# Designing a minibinder against an acyl-CoA thioester hydrolase

The landmark of this site is a tyrosine at the end of a target β-strand, offering both a backbone to pair with and an aromatic ring to lean against. The target is an acyl-CoA thioester hydrolase from Pseudomonadota, and the binder has 63 residues.

Target: MIYSYETRIYYQDTDAGGIVYHANYLAIAERARTEALREMGAPHAEMVAEYGVMFVVHRVNLHYQRPARIDEVVRVETEFVEIGGASVTLRQKFFRDSDSLAVLDLGLGCARVSDGRATRIPRDWARRLKV

Starting binder: MSKLSVSVEEKGKYIEVILQAENQHTILLPKGGYEKVRISDFEVEVRDLNDGKEALVNIIRLN

In silico complex, binder last:
């Protein structure tokens, strides 16, 4: 299943310390996968509130191909590639119309909010991710 | 992960890569270049592809 998220690039989405107007693909990706989890019926905030655990990014591979700049519209396609007992592997692809802008491969772990220690994905949530 | 922001822009003879975590780190990567750096809790590898037109960025959280 591929989930789609679309956003316009605003000033706050860029690394705009006064010099560079490239979109921050990692921040946009985070929003996209948060919405994907919501669409799957596995909203991240509810998992955190109910079980005290959260997904954390521990590995990123970003193939940057073209910039996205302020006021452009970017579509992110999110695919959950593999769901393990305590891990999630995702691929997120960034487009402007038909142009590929970036490809992002992510490794997520599951950790306890209280102490940051690795833990298993709650069984109820794991079921929701495996459609 | 601790917030790590990555920005990449072609600047003629090099790729400018700006990494922002607790502090900002800027890499000026020549065409065909490669660099590995530690910034905050991350190890970051950056490689120029396609003669400065593209980049591969690999990030691993070190804890």
């Amino acid at each position: 299943m591929i989930y789609s998220y679309e956003t316009r690039i605003y000033y706050q989405d860029t690394d705009a310390g006064g010099i560079v107007y490239h979109a921050n693909y990692l921040a946009i990706a985070e929003r996209a996968r948060t919405e994907a989890l919501r669409e799957m019926g596995a909203p991240h905030a509810e998992m955190v509130a109910e079980y005290g655990v959260m997904f954390v990014v521990h590995r990123v591979n970003l193939h940057y191909q073209r910039p996205a700049r302020i006021d452009e519209v970017v579509r992110v396609e999110t695919e959950f590639v593999e769901i393990g007992g305590a891990s999630v592997t995702l691929r997120q692809k960034f487009f402007r119309d038909s142009d590929s802008l970036a490809v992002l491969d992510l490794g997520l772990g599951c950790a306890r909010v209280s102490d940051g220690r690795a833990t298993r994905i709650p069984r109820d949530w794991a079921r929701r991710l495996k459609v | 992960m601790s917030k790590l922001s990555v920005s990449v822009e072609e600047k003629g003879k090099y790729i400018e890569v700006i990494l922002q975590a607790e502090n900002q780190h800027t890499i000026l990567l020549p065409k065909g270049g490669y660099e590995k750096v530690r910034i905050s809790d991350f190890e970051v590898e950056v490689r120029d592809l396609n003669d400065g037109k593209e980049a591969l960025v690999n990030i691993i959280r070190l804890n």

All structures and binding effects here are model predictions, so experiments might show something different.

That tyrosine is target Tyr64. The binder's sixth strand pairs with the target strand from His58 to Tyr64, while its first strand reaches target His22 and Tyr64. Each trial mutates the parent sequence, meaning the best binder so far, and only improvements are carried forward.

## The paired strands and their neighbors

Trial 1 checks valine 6 to tyrosine with glutamate 54 to threonine in silico, and it looks like a major downgrade. No reliable complex emerges. In the parent, binder Val6 grazes target Asn24 and Leu26, while binder Glu54 hydrogen-bonds to target His63 and rests against Gln65. Either crowding by the new ring or loss of the glutamate could be responsible.

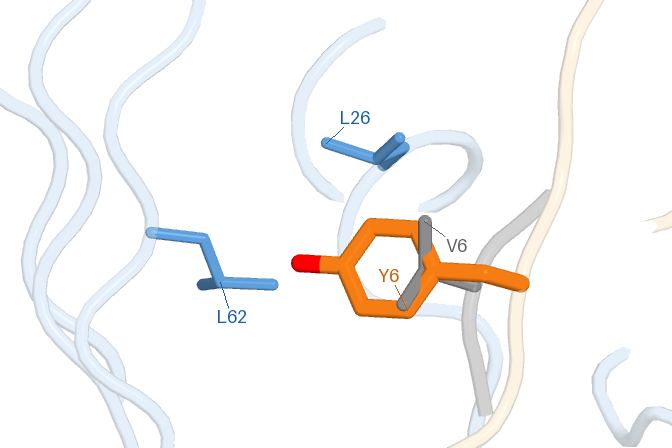
Valine 6 to tyrosine, overlaid on the parent's pose, with the old side chain gray, the new one orange, and target Leu26 and Leu62 blue. Each close-up shows one of several predicted models, with close polar atoms joined by dashes; only those that persist from model to model count as bonds in the text.

With valine 8 to isoleucine and alanine 55 to valine in trial 2, the modelled complex holds about as before. Binder Ile8 moves its backbone hydrogen bond from target Tyr64 to His22, and both new side chains touch Tyr64. Contacts elsewhere with target His22, His63 and Gln65 disappear, perhaps cancelling the gains.

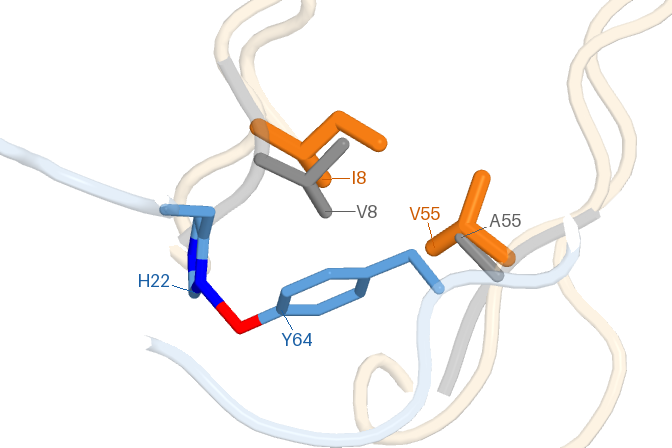
Valine 8 to isoleucine and alanine 55 to valine, with target His22 and Tyr64.

Once trial 3 introduces serine 7 to aspartate and leucine 49 to phenylalanine, the predicted interaction persists largely unaltered. Binder Phe49 meets target His63 just as leucine does. Binder Asp7 puts a negative charge near target Asp15, with no evident net cost.

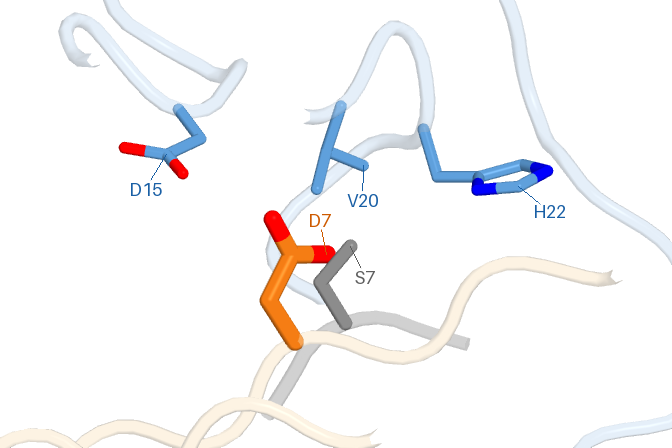
Serine 7 to aspartate, with target Asp15, Val20 and His22.

For valine 8 to isoleucine with leucine 56 to glutamate, trial 4's computed verdict is favorable. Binder position 56 trades a nonpolar contact with target His63 for a hydrogen bond to Asn61, which plausibly suits this polar face of the strand. Binder Ile8 stays against target Tyr64 without the earlier backbone bond, and binder Arg61 gains a hydrogen bond to the target Val57 backbone. Both mutations enter the parent sequence, and neither can take sole credit.

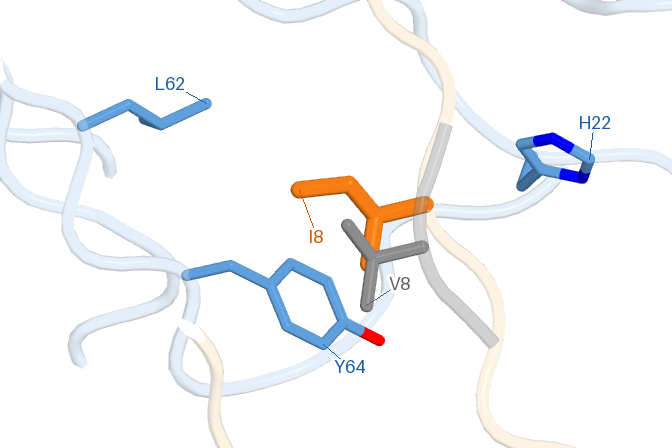
Valine 8 to isoleucine, with target His22, Leu62 and Tyr64.

In trial 5's variant, isoleucine 8 to arginine plus arginine 61 to aspartate, predicted binding is weaker than in the parent. Binder Arg8 still touches target Tyr64. Binder Asp61 keeps its pairing with target His58 but loses the bond to Val57. That loss may matter, as may the charge at binder position 8.

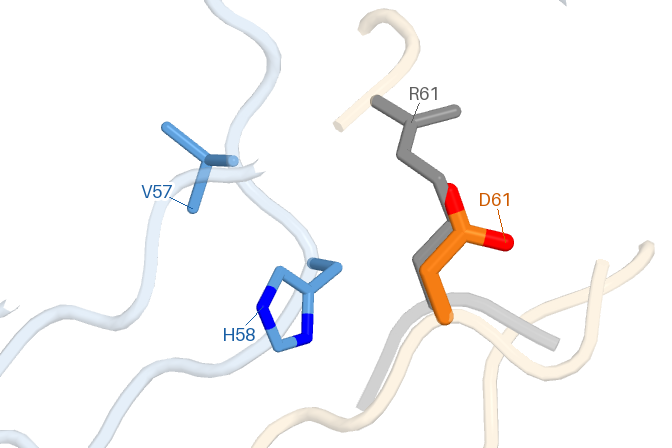
Arginine 61 to aspartate, with target Val57 and His58.

In the presence of glutamate 56 to aspartate, trial 6, modelled binding appears diminished. The shorter side chain hydrogen-bonds to target His63 instead of Asn61. Since the charge is unchanged, reach and choice of partner seem to count.

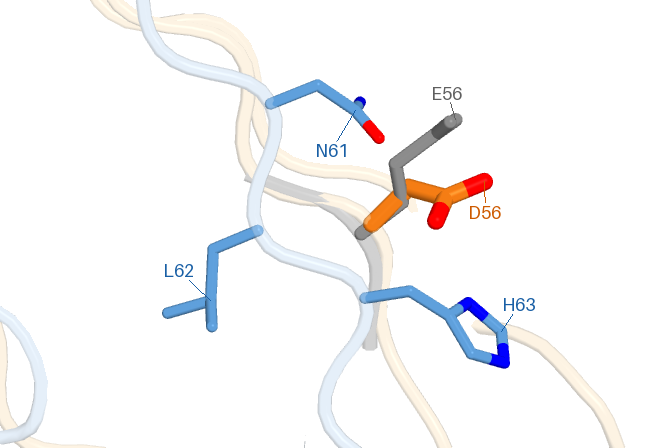
Glutamate 56 to aspartate, with target Asn61, Leu62 and His63.

## The binder's loops and the patch around target Leu26

Trial 7 checks glutamate 22 to aspartate in silico, and it looks like a wash. Neither residue makes lasting contact with the target from this binder loop.

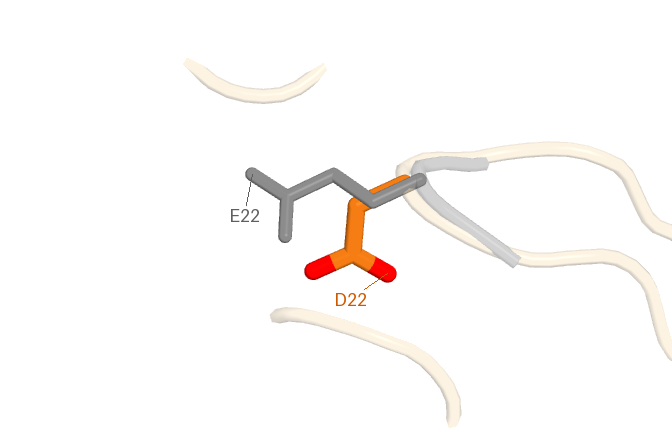
Glutamate 22 to aspartate, with no target residue near enough to draw.

Owing to methionine 1 to tyrosine and glutamate 54 to tryptophan in trial 8, the predicted complex weakens sharply. In the parent, binder Met1 lies against target Val56 and binder Glu54 bonds to target His63. The variant has no dependable pose to compare, though tryptophan cannot accept a hydrogen bond as glutamate does.

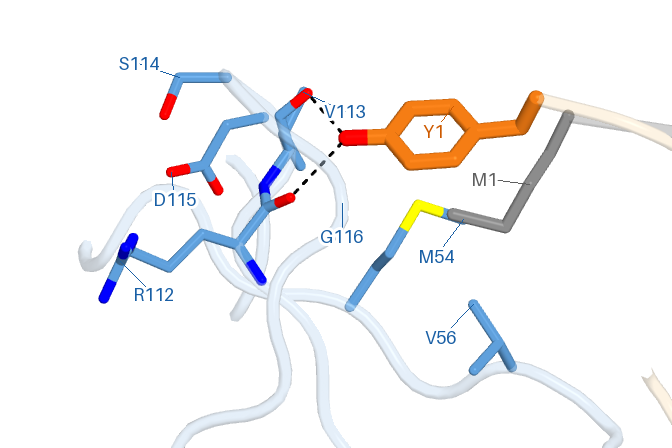
Methionine 1 to tyrosine, with target Met54, Val56 and Arg112 through Gly116.

Once trial 9 introduces valine 6 to leucine and isoleucine 60 to glutamate, the modelled interaction stays much the same. Binder Leu6 keeps target Leu26 and also reaches Leu62, while binder position 60 remains peripheral. Binder Leu49 loses touch with target His63.

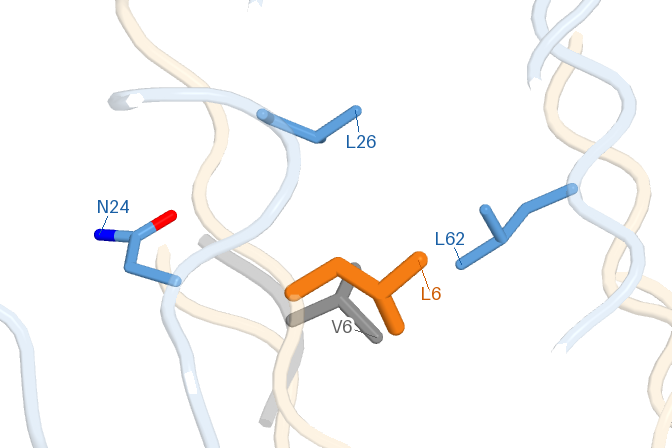
Valine 6 to leucine, with target Asn24, Leu26 and Leu62.

For glutamate 54 to asparagine with isoleucine 59 to valine, trial 10's computed verdict is strongly unfavorable. The original residues engage target His63, Gln65 and Val60, but the variant cannot be placed with confidence. Replacing binder Glu54 is the common thread with trials 1 and 8, although a second mutation always accompanies it.

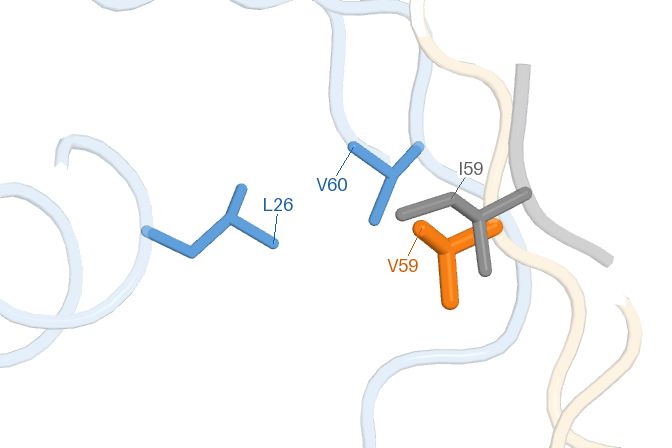
Isoleucine 59 to valine, with target Leu26 and Val60.

## From target Tyr64 back to Val60

In trial 11's variant, glutamate 9 to glutamine plus alanine 55 to arginine, predicted binding is far weaker than in the parent. Binder Gln9 gains contact with target Val20, and binder Arg55 leans on target Tyr64 while keeping the backbone pairing. Binder Leu49 leaves target His63, but these contacts do not explain so large a drop.

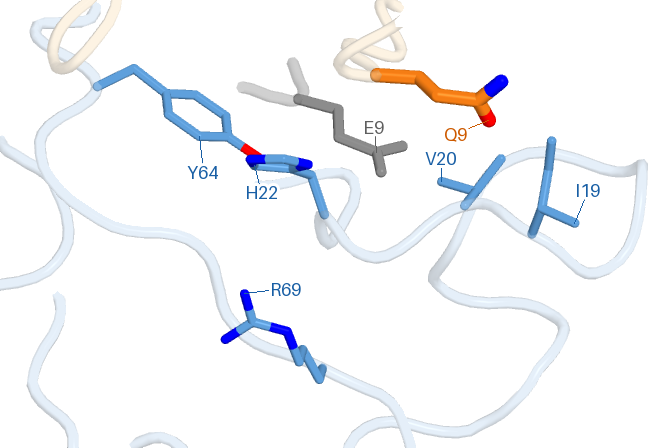
Glutamate 9 to glutamine, with target Ile19, Val20, His22, Tyr64 and Arg69.

With glutamate 10 to leucine and isoleucine 59 to valine present in trial 12, modelled binding appears diminished. Binder Leu10 makes fuller contact with target Tyr64, and binder Val59 retains both pairing and contact with target Val60. The cause is unclear, though valine may fill the space less well. This complex still forms in the model, adding suspicion to the Glu54 mutation in trial 10.

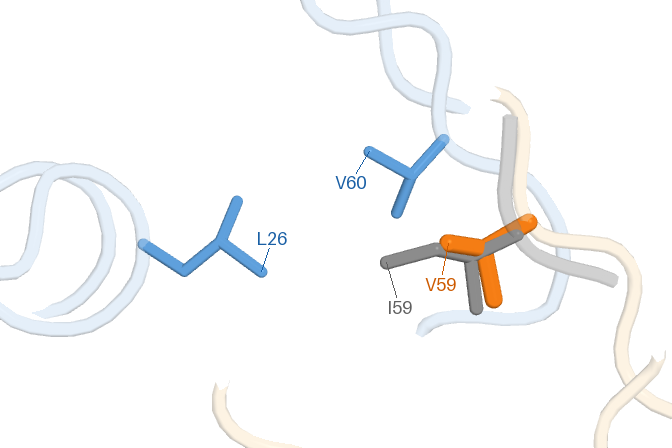
Isoleucine 59 to valine, beside target Leu26 and Val60.

Trial 13 checks valine 6 to leucine alone in silico, and it looks like a draw. Leucine again adds target Leu62 to the existing Leu26 contact, so an extra contact need not bring a benefit.

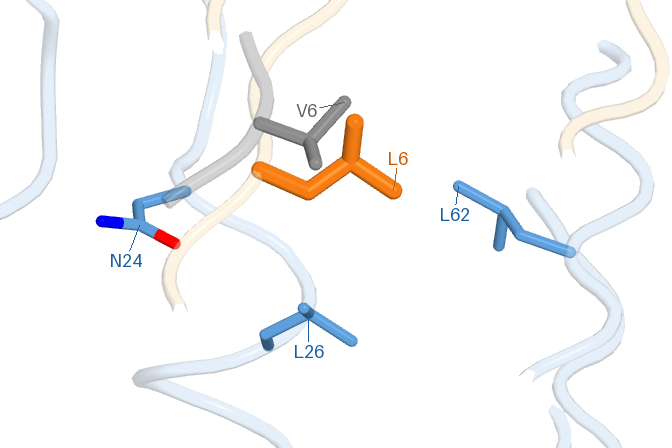
Valine 6 to leucine, beside target Asn24, Leu26 and Leu62.

## Target Asn61 and the binder's first strand

Owing to asparagine 58 to lysine in trial 14, the predicted complex weakens. Lysine still touches target Asn61 but gives up the hydrogen bond, suggesting that a shorter, neutral polar group fits better.

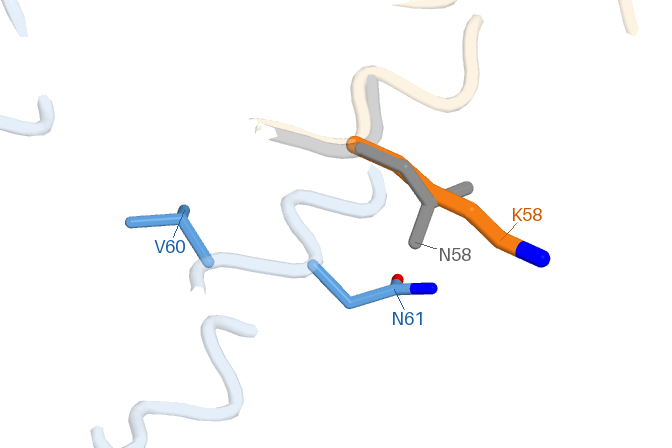
Asparagine 58 to lysine, with target Val60 and Asn61.

Once trial 15 introduces glutamate 9 to serine and asparagine 58 to serine, the modelled interaction strengthens. Binder Ser58 preserves the hydrogen bond to target Asn61, while binder Ser9 only brushes target Tyr21 and His22. Nearby, binder Val6 gains backbone pairing with target Tyr25, and binder Ile8 reaches target Tyr25 and Leu62. Closer seating of the first strand may explain the gain, and both serines join the parent sequence.

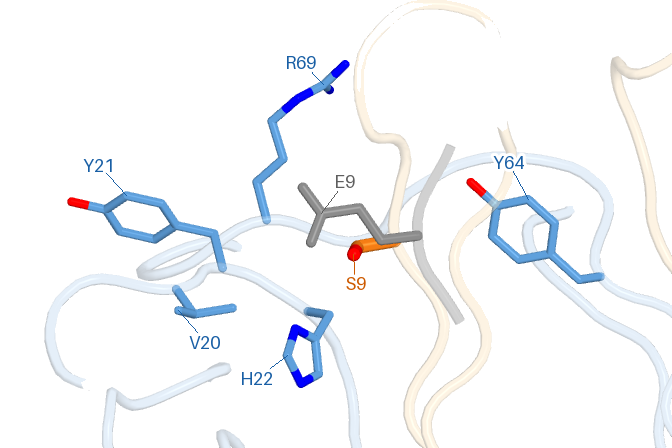
Glutamate 9 to serine, with target Val20, Tyr21, His22, Tyr64 and Arg69.

For glutamate 10 to proline, trial 16's computed verdict is favorable. The hydrogen bond to target Tyr64 goes, while contact with target Pro67 remains. Contacts alone do not explain the improvement, but proline may restrain the backbone in a useful shape. It joins the parent sequence.

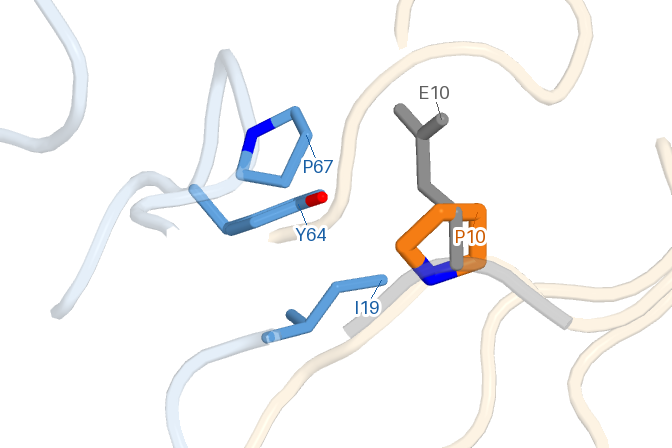
Glutamate 10 to proline, with target Ile19, Tyr64 and Pro67.

## Around target Leu62 and Tyr64

In trial 17's variant, alanine 55 to tyrosine, predicted binding is far weaker than in the parent. The backbone still pairs with target Tyr64, and the ring adds contact with His22, but the pose shifts. Despite some new contacts, binder Val6, Ser7 and Ile8 lose target Leu26, Tyr21 and Leu62, respectively. The added bulk probably displaces the first strand.

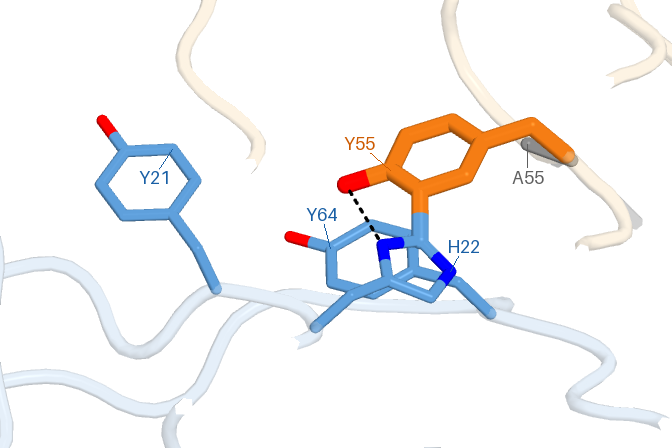
Alanine 55 to tyrosine, with target Tyr21, His22 and Tyr64.

In the presence of glutamate 56 to glycine and serine 58 to glutamine, trial 18, modelled binding appears greatly diminished. Binder Gln58 still hydrogen-bonds to target Asn61, but Gly56 loses that link, and glycine may also loosen the strand. Binder Ser7 and Ile8 come away from target Tyr21 and Leu62. The two mutations' effects cannot be separated.

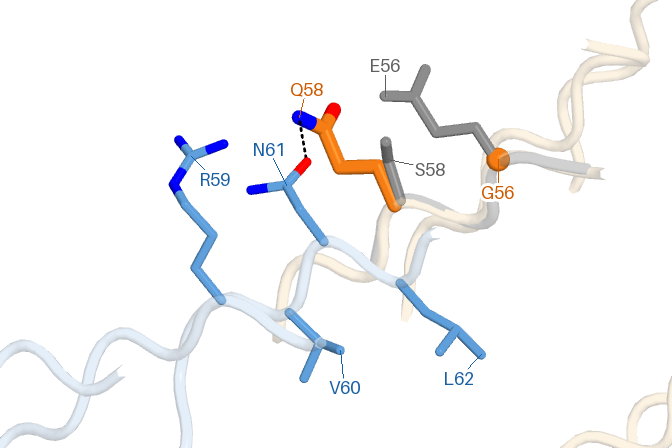
Serine 58 to glutamine and glutamate 56 to glycine, with target Arg59, Val60, Asn61 and Leu62.

Trial 19 checks isoleucine 8 to glutamate in silico, and it looks like a downgrade. Isoleucine nestles among target Tyr25, Leu62 and Tyr64, whereas glutamate merely skims Tyr64. The binder shifts, and a new salt bridge from its Lys3 to target Asp15 does not make up the difference. This hydrophobic patch likely disfavors a charge.

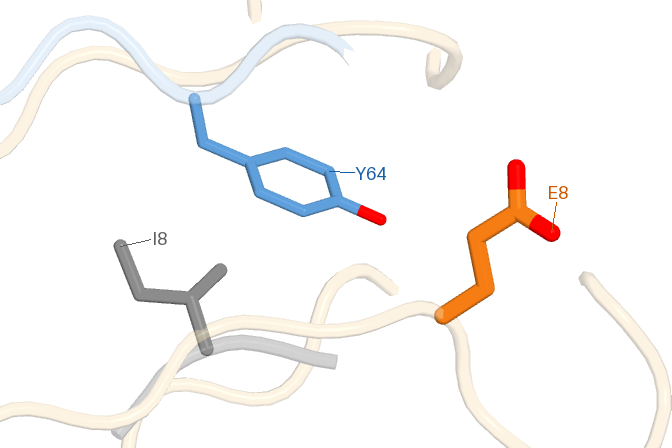
Isoleucine 8 to glutamate, with the old binder overlaid on the new pose beside target Tyr64.

## The whole interface

The best design comes from trial 16 and is predicted to bind far better than the start. It carries valine 8 to isoleucine, glutamate 9 to serine, glutamate 10 to proline, leucine 56 to glutamate and asparagine 58 to serine.

Final binder: MSKLSVSISPKGKYIEVILQAENQHTILLPKGGYEKVRISDFEVEVRDLNDGKEAEVSIIRLN

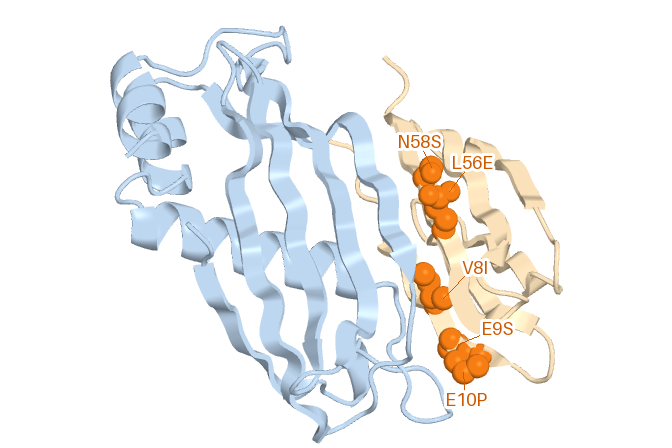
The final complex, with the target pale blue, the binder pale orange, and side chains that differ from the start as orange spheres.

The final interface is modelled with confidence. The predictions favor a strand whose positions 55, 57, 59 and 61 pair with the backbones of target Tyr64, Leu62, Val60 and His58. Along it they favor polar partners: binder Glu54 for target His63, binder Glu56 and Ser58 for target Asn61, and probably binder Arg61 for the target Val57 backbone. On the binder's first strand, they favor hydrophobic Ile8 against target Tyr25, Leu62 and Tyr64, and Pro10 against target Pro67.

In the binder, they argue against a charge at position 8, a large side chain at 55, a shortened one at 56 and lysine at 58. Replacing Glu54 also looks risky, though that evidence comes only from paired mutations.